Engineer: The target is a DUF7660 domain-containing protein, possibly just one domain of it, with this sequence: MSNDALDPFKEVMTRESLAAMIHGLCDDFHRRGEEWENRTVEDYLGALAAWITDSPGSYRYLGEEMPPDGDWTFFARALSAAVVYE

The starting design is a 91-residue minibinder: MEEELRRLLEEIEEVLEELIELRKDPGFDEAVEALFADESLSDEEQAQAAQDIRVYYNPSSQRPSSDRQRRAFRRLRELFHRYFALAAAAQ

Predicted starting complex, target first:
Amino acid sequence: MSNDALDPFKEVMTRESLAAMIHGLCDDFHRRGEEWENRTVEDYLGALAAWITDSPGSYRYLGEEMPPDGDWTFFARALSAAVVYE
Amino acid sequence: MEEELRRLLEEIEEVLEELIELRKDPGFDEAVEALFADESLSDEEQAQAAQDIRVYYNPSSQRPSSDRQRRAFRRLRELFHRYFALAAAAQ
């Protein structure tokens, strides 16, 4: 049984589902924003860039091929990771 | 140069062992333990696999995480940066 069955962002495969995921992040920030490690726009964007730079490591760990041009799932993963990534 | 790389990898292992105790996340624990038990890996392969574990599990960190967990992850990022910068310079 592979851990990718537990990856909730694998189901983010469309423009519409990505938008819904981002609305969820907005709701999470409203409810639990103090628990976000990266709480300012600057910190969040810095973390987003850092995770995207490091993201081949996550794909290697999952045994997945990195999409050459990115995709909706990649974007969802990056946005979620940026909440806490250091 | 090779001794410095080995020292950094040992320090990385120490921080990962600390994180096993702090996170109590069975998936993370199993991944780290399997990595350092695998005698077929070169030091560089071990470092790369450890970095992959860090990248994968950092976004999955428990929330709220403790100050100790956050400091440990920041320390890991710093150690990996130094390791791979030094390894590249040694080519």

How does it sit on the target?

Analyst: All the structures and binding outcomes here are computed, not measured. The binder's third helix supplies most of the interface, meeting target Asp54, Gly57, Ser58, Arg60, Tyr61 and Leu62, along with Ala81 and Tyr85. The following loop reaches target Asp28, Glu35 and Val84, and arginines on the fourth helix pair with target Glu37 and Glu86. This design is our baseline until a change improves on it.

Engineer: The first round is V55S. Binder Val55, in the third helix, rests against target Asp54, Gly57 and Ser58. What happens?

Analyst: The change is predicted to weaken binding greatly, and no reliable pose emerges. Serine is smaller and more polar, so it probably covers the surface around the target's glycine poorly.

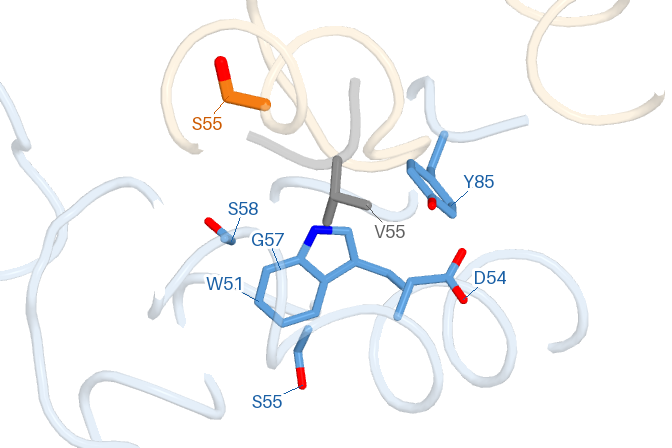
V55S laid onto the baseline pose, with the old side chain gray, the new one orange, and target residues including Asp54, Gly57 and Ser58 blue. Throughout, dashed lines are the polar contacts of just the one model drawn; a bond that most other predictions lack is treated as absent in the text.

Engineer: What about D52K/R54Y/R77Q? Binder Asp52 forms a salt bridge with target Arg60. Binder Arg54 pairs with target Asp54 and hydrogen-bonds to Tyr85, while binder Arg77 grazes target Glu86.

Analyst: That comes out far behind in the prediction, with no dependable placement. Lysine may repel target Arg60, and tyrosine cannot keep a salt bridge, but their effects can't be separated.

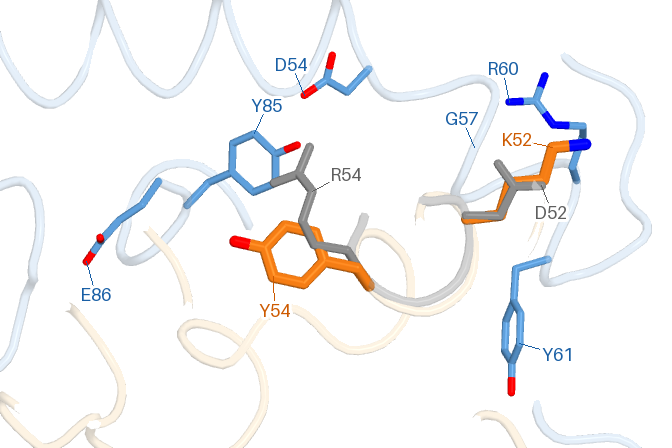
D52K/R54Y overlaid on the baseline pose, near target Asp54, Arg60 and Tyr85.

Engineer: Binder Asn58, late in the third helix, lies against target Tyr85. How does N58R fare?

Analyst: It is predicted to be deleterious. The arginine's contacts are uncertain, though its length and charge may suit this spot less well than a compact amide.

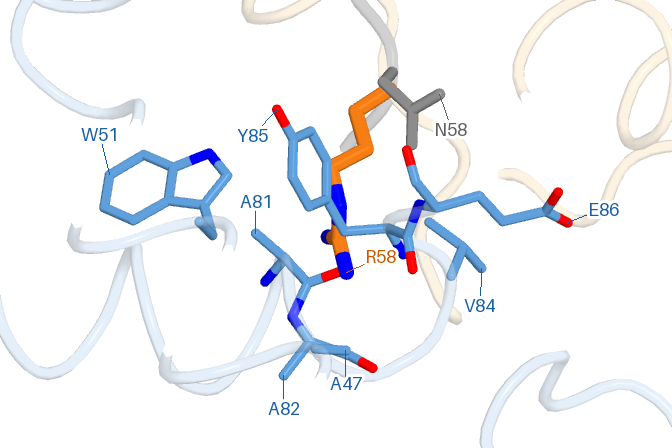
N58R on the baseline pose, beside target Val84, Tyr85 and Glu86.

Engineer: And Y57R? Binder Tyr57 both presses against target Tyr61 and hydrogen-bonds to it.

Analyst: Predicted binding weakens sharply, and the binder can't be placed with confidence. Arginine can donate hydrogen bonds, but its flexible chain is probably a poor substitute for an aromatic ring here.

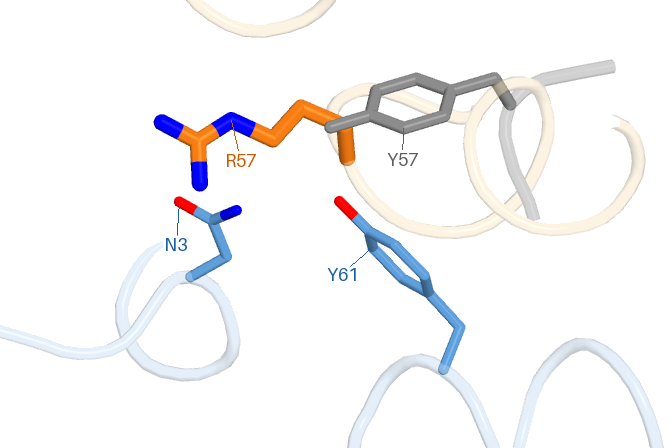
Y57R superimposed on the baseline pose, with target Asn3 and Tyr61.

Engineer: Next is P26E/N58Q/Q62E. Binder Pro26 in the second helix and Gln62 in the loop have no lasting target contact, while Asn58 meets target Tyr85.

Analyst: This falls far behind in the prediction, without a trustworthy pose. The longer amide may fit badly, or the added negative charge may be unwelcome near an acidic target surface.

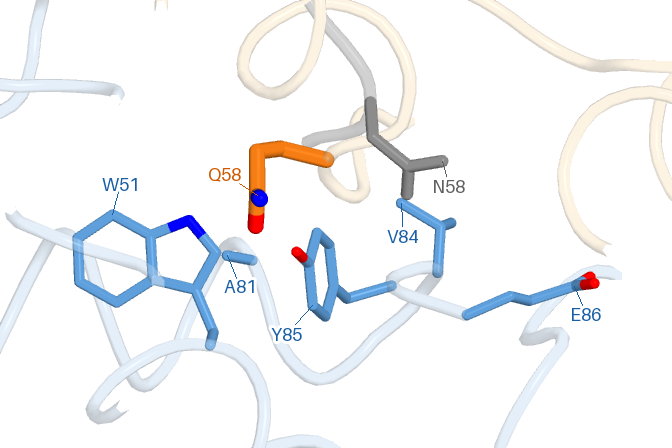
N58Q set on the baseline pose, near target Val84, Tyr85 and Glu86.

Engineer: R54Y/Y57V/P59V alters the third helix. Binder Arg54 engages target Asp54 and Tyr85, binder Tyr57 meets target Tyr61, and binder Pro59 sits against target Ala81 and Tyr85. The result?

Analyst: The combination is predicted to be strongly deleterious, and its contacts are unresolved. Losing both a salt bridge and aromatic packing could explain that, so it says little about valine at position 59.

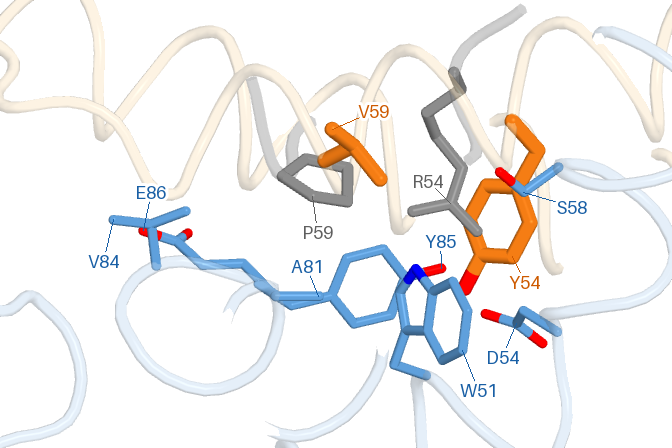
P59V/R54Y laid over the baseline pose, with target Asp54, Ala81 and Tyr85.

Engineer: How about Y56S/P64K/R70V? Binder Tyr56 covers target Tyr61 and Leu62, binder Pro64 touches target Glu35, and binder Arg70 pairs with target Glu37.

Analyst: Together they are predicted to weaken binding severely. No clear pose results. Serine gives up a broad packing surface and valine gives up a charge, and either loss might matter.

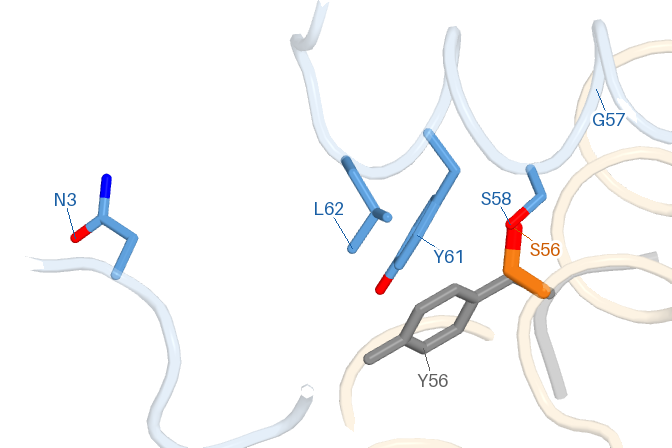
Y56S with target Ser58, Tyr61 and Leu62.

Engineer: D52L comes on its own. Binder Asp52 lies against target Gly57 and Arg60, pairing with the arginine's charge.

Analyst: Leucine comes out far behind in the prediction, with no settled placement. It is branched like aspartate but uncharged, which suggests that the salt bridge matters and hydrophobic bulk can't replace it.

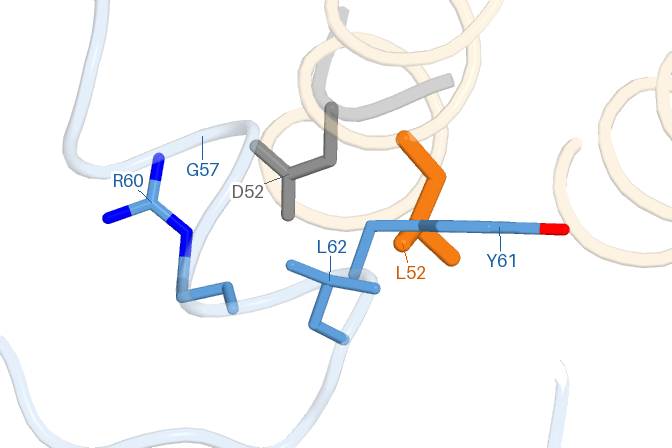
D52L on the baseline pose, facing target Gly57, Arg60 and Tyr61.

Engineer: What of V55N/Y57E/R70L? Binder Val55 covers the area around target Gly57, binder Tyr57 meets target Tyr61, and binder Arg70 bridges to target Glu37.

Analyst: A large weakening of binding is predicted, and the new contacts can't be read reliably. Polar replacements probably erode the third helix's packing, while leucine cannot pair with glutamate.

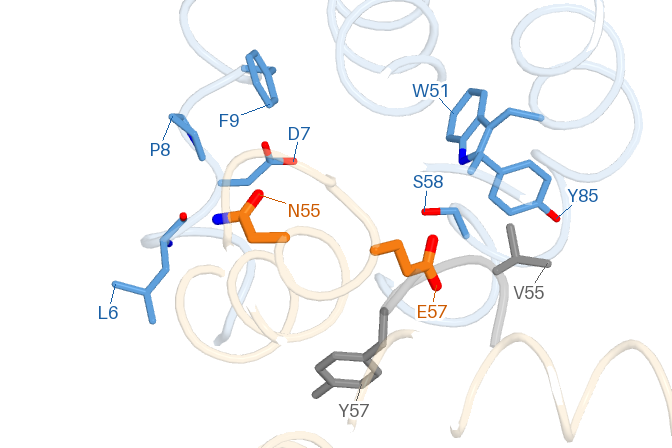
V55N/Y57E overlaid on the baseline pose, with target Phe9, Trp51, Ser58 and Tyr85.

Engineer: R70P changes only that fourth-helix arginine, the partner of target Glu37. What follows?

Analyst: It is predicted to be highly deleterious, leaving the pose in doubt. Proline removes the charge and also lacks the backbone hydrogen that helices use for bonding, so either effect could be responsible.

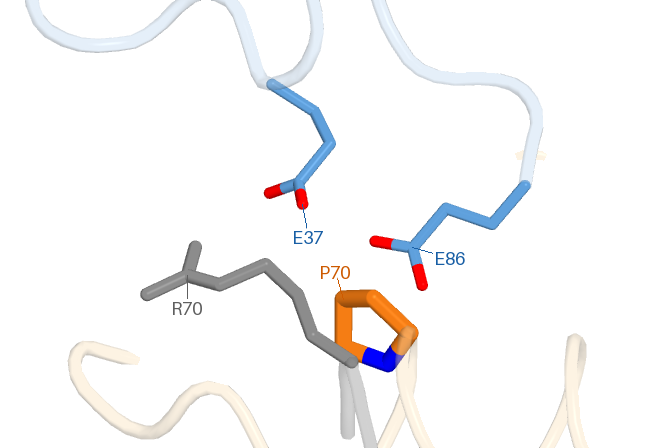
R70P placed on the baseline pose, near target Glu37 and Glu86.

Engineer: Then D52L/N58L/R74N. These binder residues respectively pair with target Arg60, touch target Tyr85 and form a salt bridge with target Glu86.

Analyst: The prediction puts this far behind and offers no firm pose. D52L does similar damage alone, so the effect of its companions is unclear.

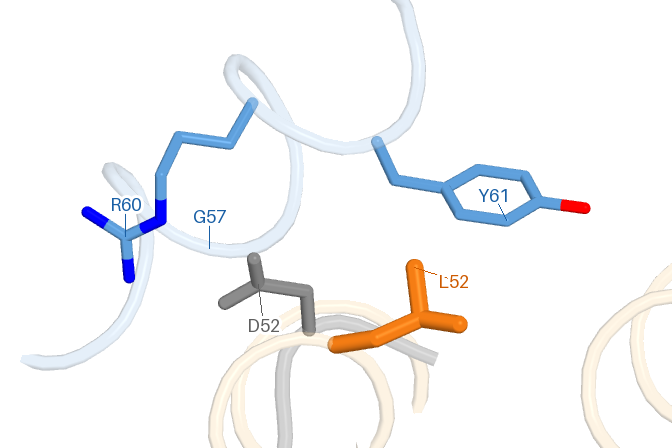
D52L superimposed on the baseline pose, beside target Gly57, Arg60 and Tyr61.

Engineer: N58A shortens the binder side chain next to target Tyr85. How does that compare?

Analyst: It is predicted to weaken binding, and the arrangement is uncertain. Since both alanine and arginine trail asparagine, its particular shape and polarity may count for more than size alone.

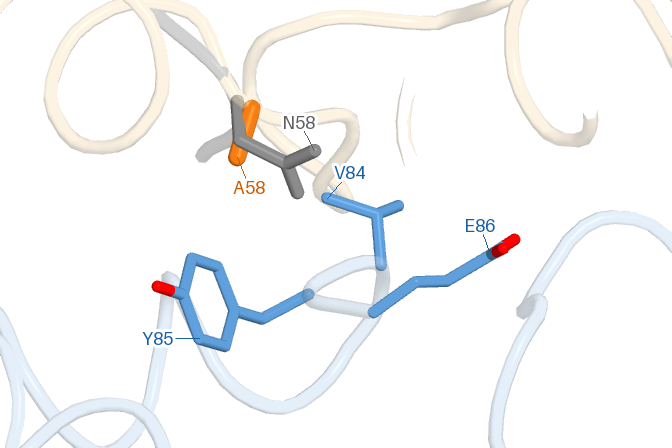
N58A on the baseline pose, with target Val84, Tyr85 and Glu86.

Engineer: Y56I replaces the binder ring lying across target Tyr61 and Leu62. What does isoleucine do?

Analyst: It comes out far behind in the prediction, with no contacts that can be trusted. Being hydrophobic seems insufficient here, and the ring's reach and flat face are likely what suit this patch.

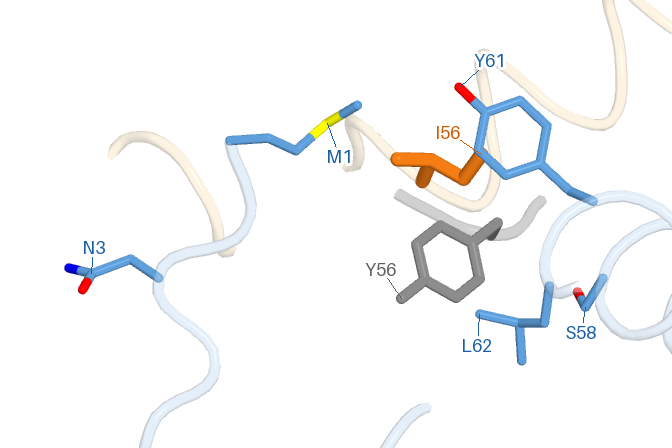
Y56I near target Ser58, Tyr61 and Leu62.

Engineer: And V55T, at the binder valine against target Asp54, Gly57 and Ser58?

Analyst: Threonine is predicted to be deleterious, though less so than serine, and its pose is also unsure. It keeps valine's branching but swaps a methyl for a hydroxyl, suggesting that shape and nonpolar character both contribute.

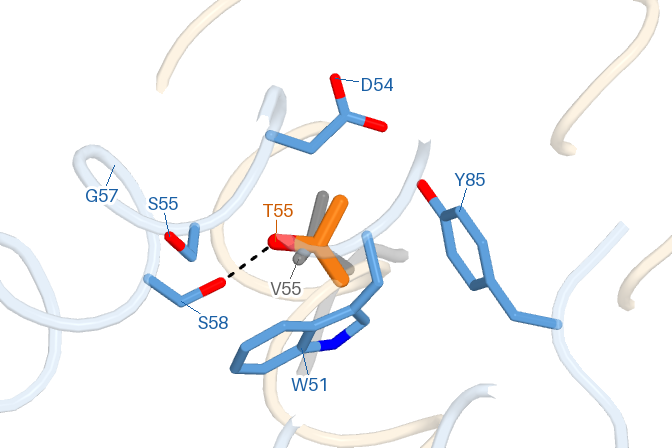
V55T among target Asp54, Gly57 and Ser58.

Engineer: R74P replaces the fourth-helix arginine that pairs with target Glu86. Where does it land?

Analyst: Far behind in the prediction, with no convincing placement. As at binder position 70, the cause could be the lost salt bridge, a distorted helix or both. The starting design is still the baseline.

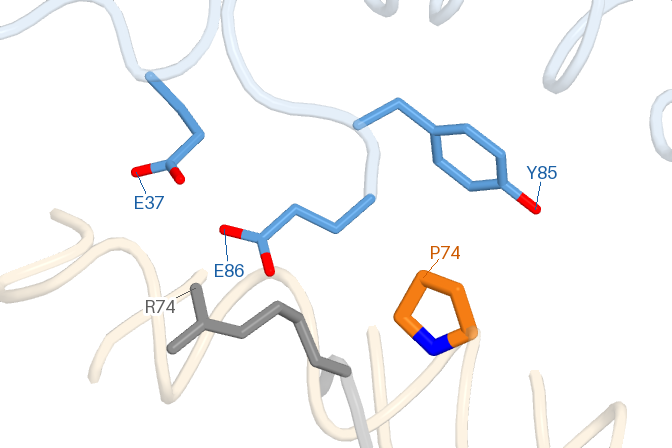
R74P laid onto the baseline pose, near target Glu37, Tyr85 and Glu86.

Engineer: P59A changes the end of the third helix, where binder Pro59 rests on target Ala81 and Tyr85. How does it fare?

Analyst: It is predicted to strengthen binding greatly and becomes the baseline. Alanine only brushes target Trp51, Ala81, Val84 and Tyr85, so its own contacts don't explain the gain. Removing proline may let the helix end settle better, and binder Asn58 now hydrogen-bonds to the backbone of target Glu86.

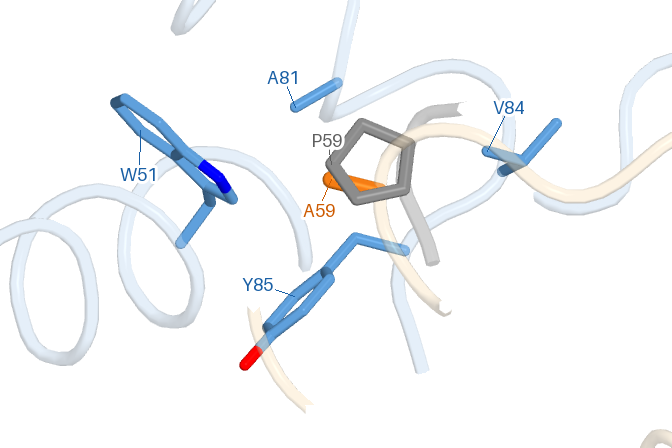
P59A with target Trp51, Ala81, Val84 and Tyr85.

Engineer: On that baseline comes R54Y/N58R/S60R. Binder Arg54 engages target Asp54 and Tyr85, binder Asn58 meets target Tyr85 and the Glu86 backbone, and binder Ser60, in the loop, has no consistent partner.

Analyst: This comes out behind in the prediction. Binder Tyr54 leans on target Tyr85, without the old salt bridge or hydrogen bond. Binder Arg58 pairs with target Glu37 and Glu86, bonds to the Val84 backbone and touches Tyr85, while binder Arg60 skims target Leu6. The new salt bridges apparently don't repay what is lost.

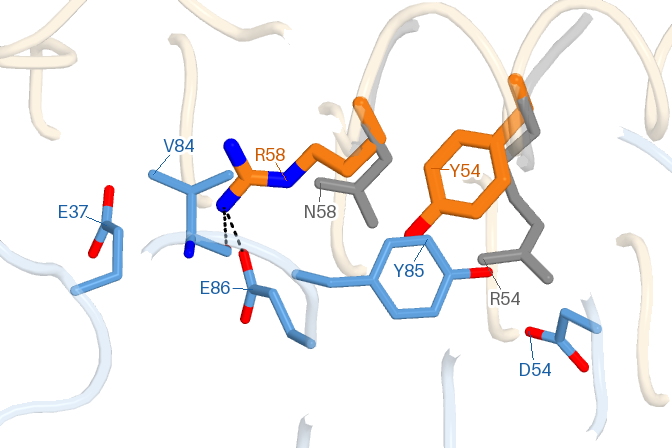
N58R/R54Y with target Glu37, Asp54, Tyr85 and Glu86.

Engineer: What about N58L alone, with binder Asn58 lying on target Tyr85 and bonded to the Glu86 backbone?

Analyst: It is predicted to weaken binding greatly relative to the P59A baseline. Leucine still contacts target Tyr85, but its side chain cannot hydrogen-bond, which again suggests that a compact polar group fits best.

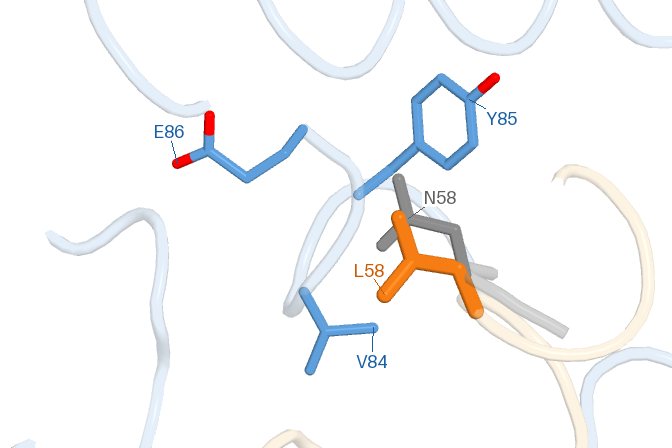
N58L beside target Val84, Tyr85 and Glu86.

Engineer: Q51F/I53A/A59S lies within the third helix. Binder Gln51 has no stable target contact, Ile53 touches target Tyr61, and binder Ala59 lightly meets target Trp51, Ala81, Val84 and Tyr85. What happens?

Analyst: The set is predicted to be beneficial and is carried forward. Binder Phe51 covers target Asp54 and Gly57, binder Ala53 still reaches target Tyr61, and binder Ser59 rests on target Ala81. Elsewhere, binder Arg77 gains contact with target Ala50, and binder His81 hydrogen-bonds to target Asp54.

Binder Arg54 loses its salt bridge to target Asp54, and binder Arg63 leaves both its partner, target Asp28, and the like charge of target Arg32. The new ring and closer fourth-helix contact may explain the gain, but no single change can take the credit.

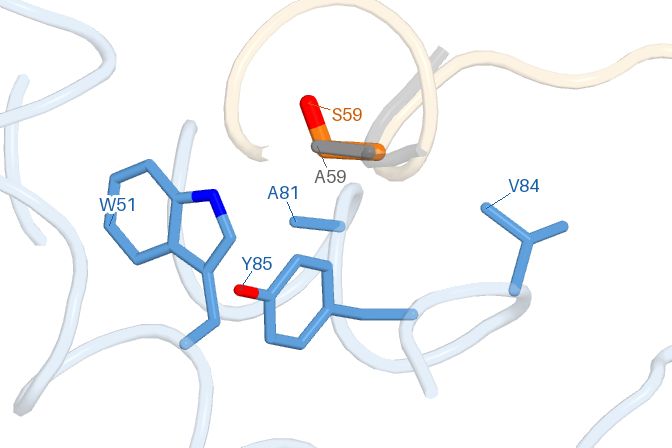
A59S with target Trp51, Ala81, Val84 and Tyr85.

Engineer: Which design is best overall?

Analyst: The one carrying Q51F/I53A/P59S relative to the start. It comes out far ahead of the starting design in the prediction, with a confidently modelled interface: MEEELRRLLEEIEEVLEELIELRKDPGFDEAVEALFADESLSDEEQAQAAFDARVYYNSSSQRPSSDRQRRAFRRLRELFHRYFALAAAAQ

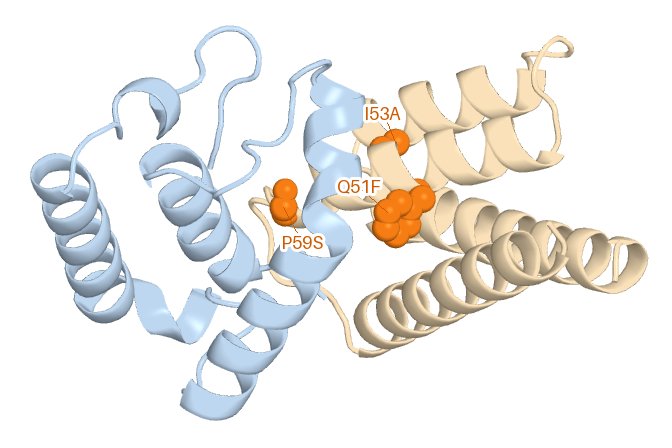
The whole final complex, with the target pale blue, the binder pale orange and side chains that differ from the start as orange spheres.

Engineer: So what does this target want from a binder?

Analyst: The predictions favor a third helix that combines close packing with well-placed polar groups. On the binder, that means acidic Asp52 facing target Arg60, nonpolar branched Val55 against target Asp54 and Ser58, aromatic Tyr56 and Tyr57 around target Tyr61, and compact Asn58 beside target Tyr85. Binder position 59 does better with alanine than with proline. Serine there, phenylalanine at 51 and alanine at 53 are supported only as a group.

They also favor positive charge facing the target's acidic residues, with binder Arg70, Arg74 and Arg77 meeting target Glu37, Glu86 and Asp54 respectively, while binder Arg54 hydrogen-bonds to target Tyr85 and the Glu86 backbone. That evidence is less direct, since these arginines change only in combinations or to proline.

The predictions argue against prolines at the tested helical contacts, polar replacements for binder Val55, removing the rings at 56 and 57, and leucine in place of binder Asp52 or Asn58.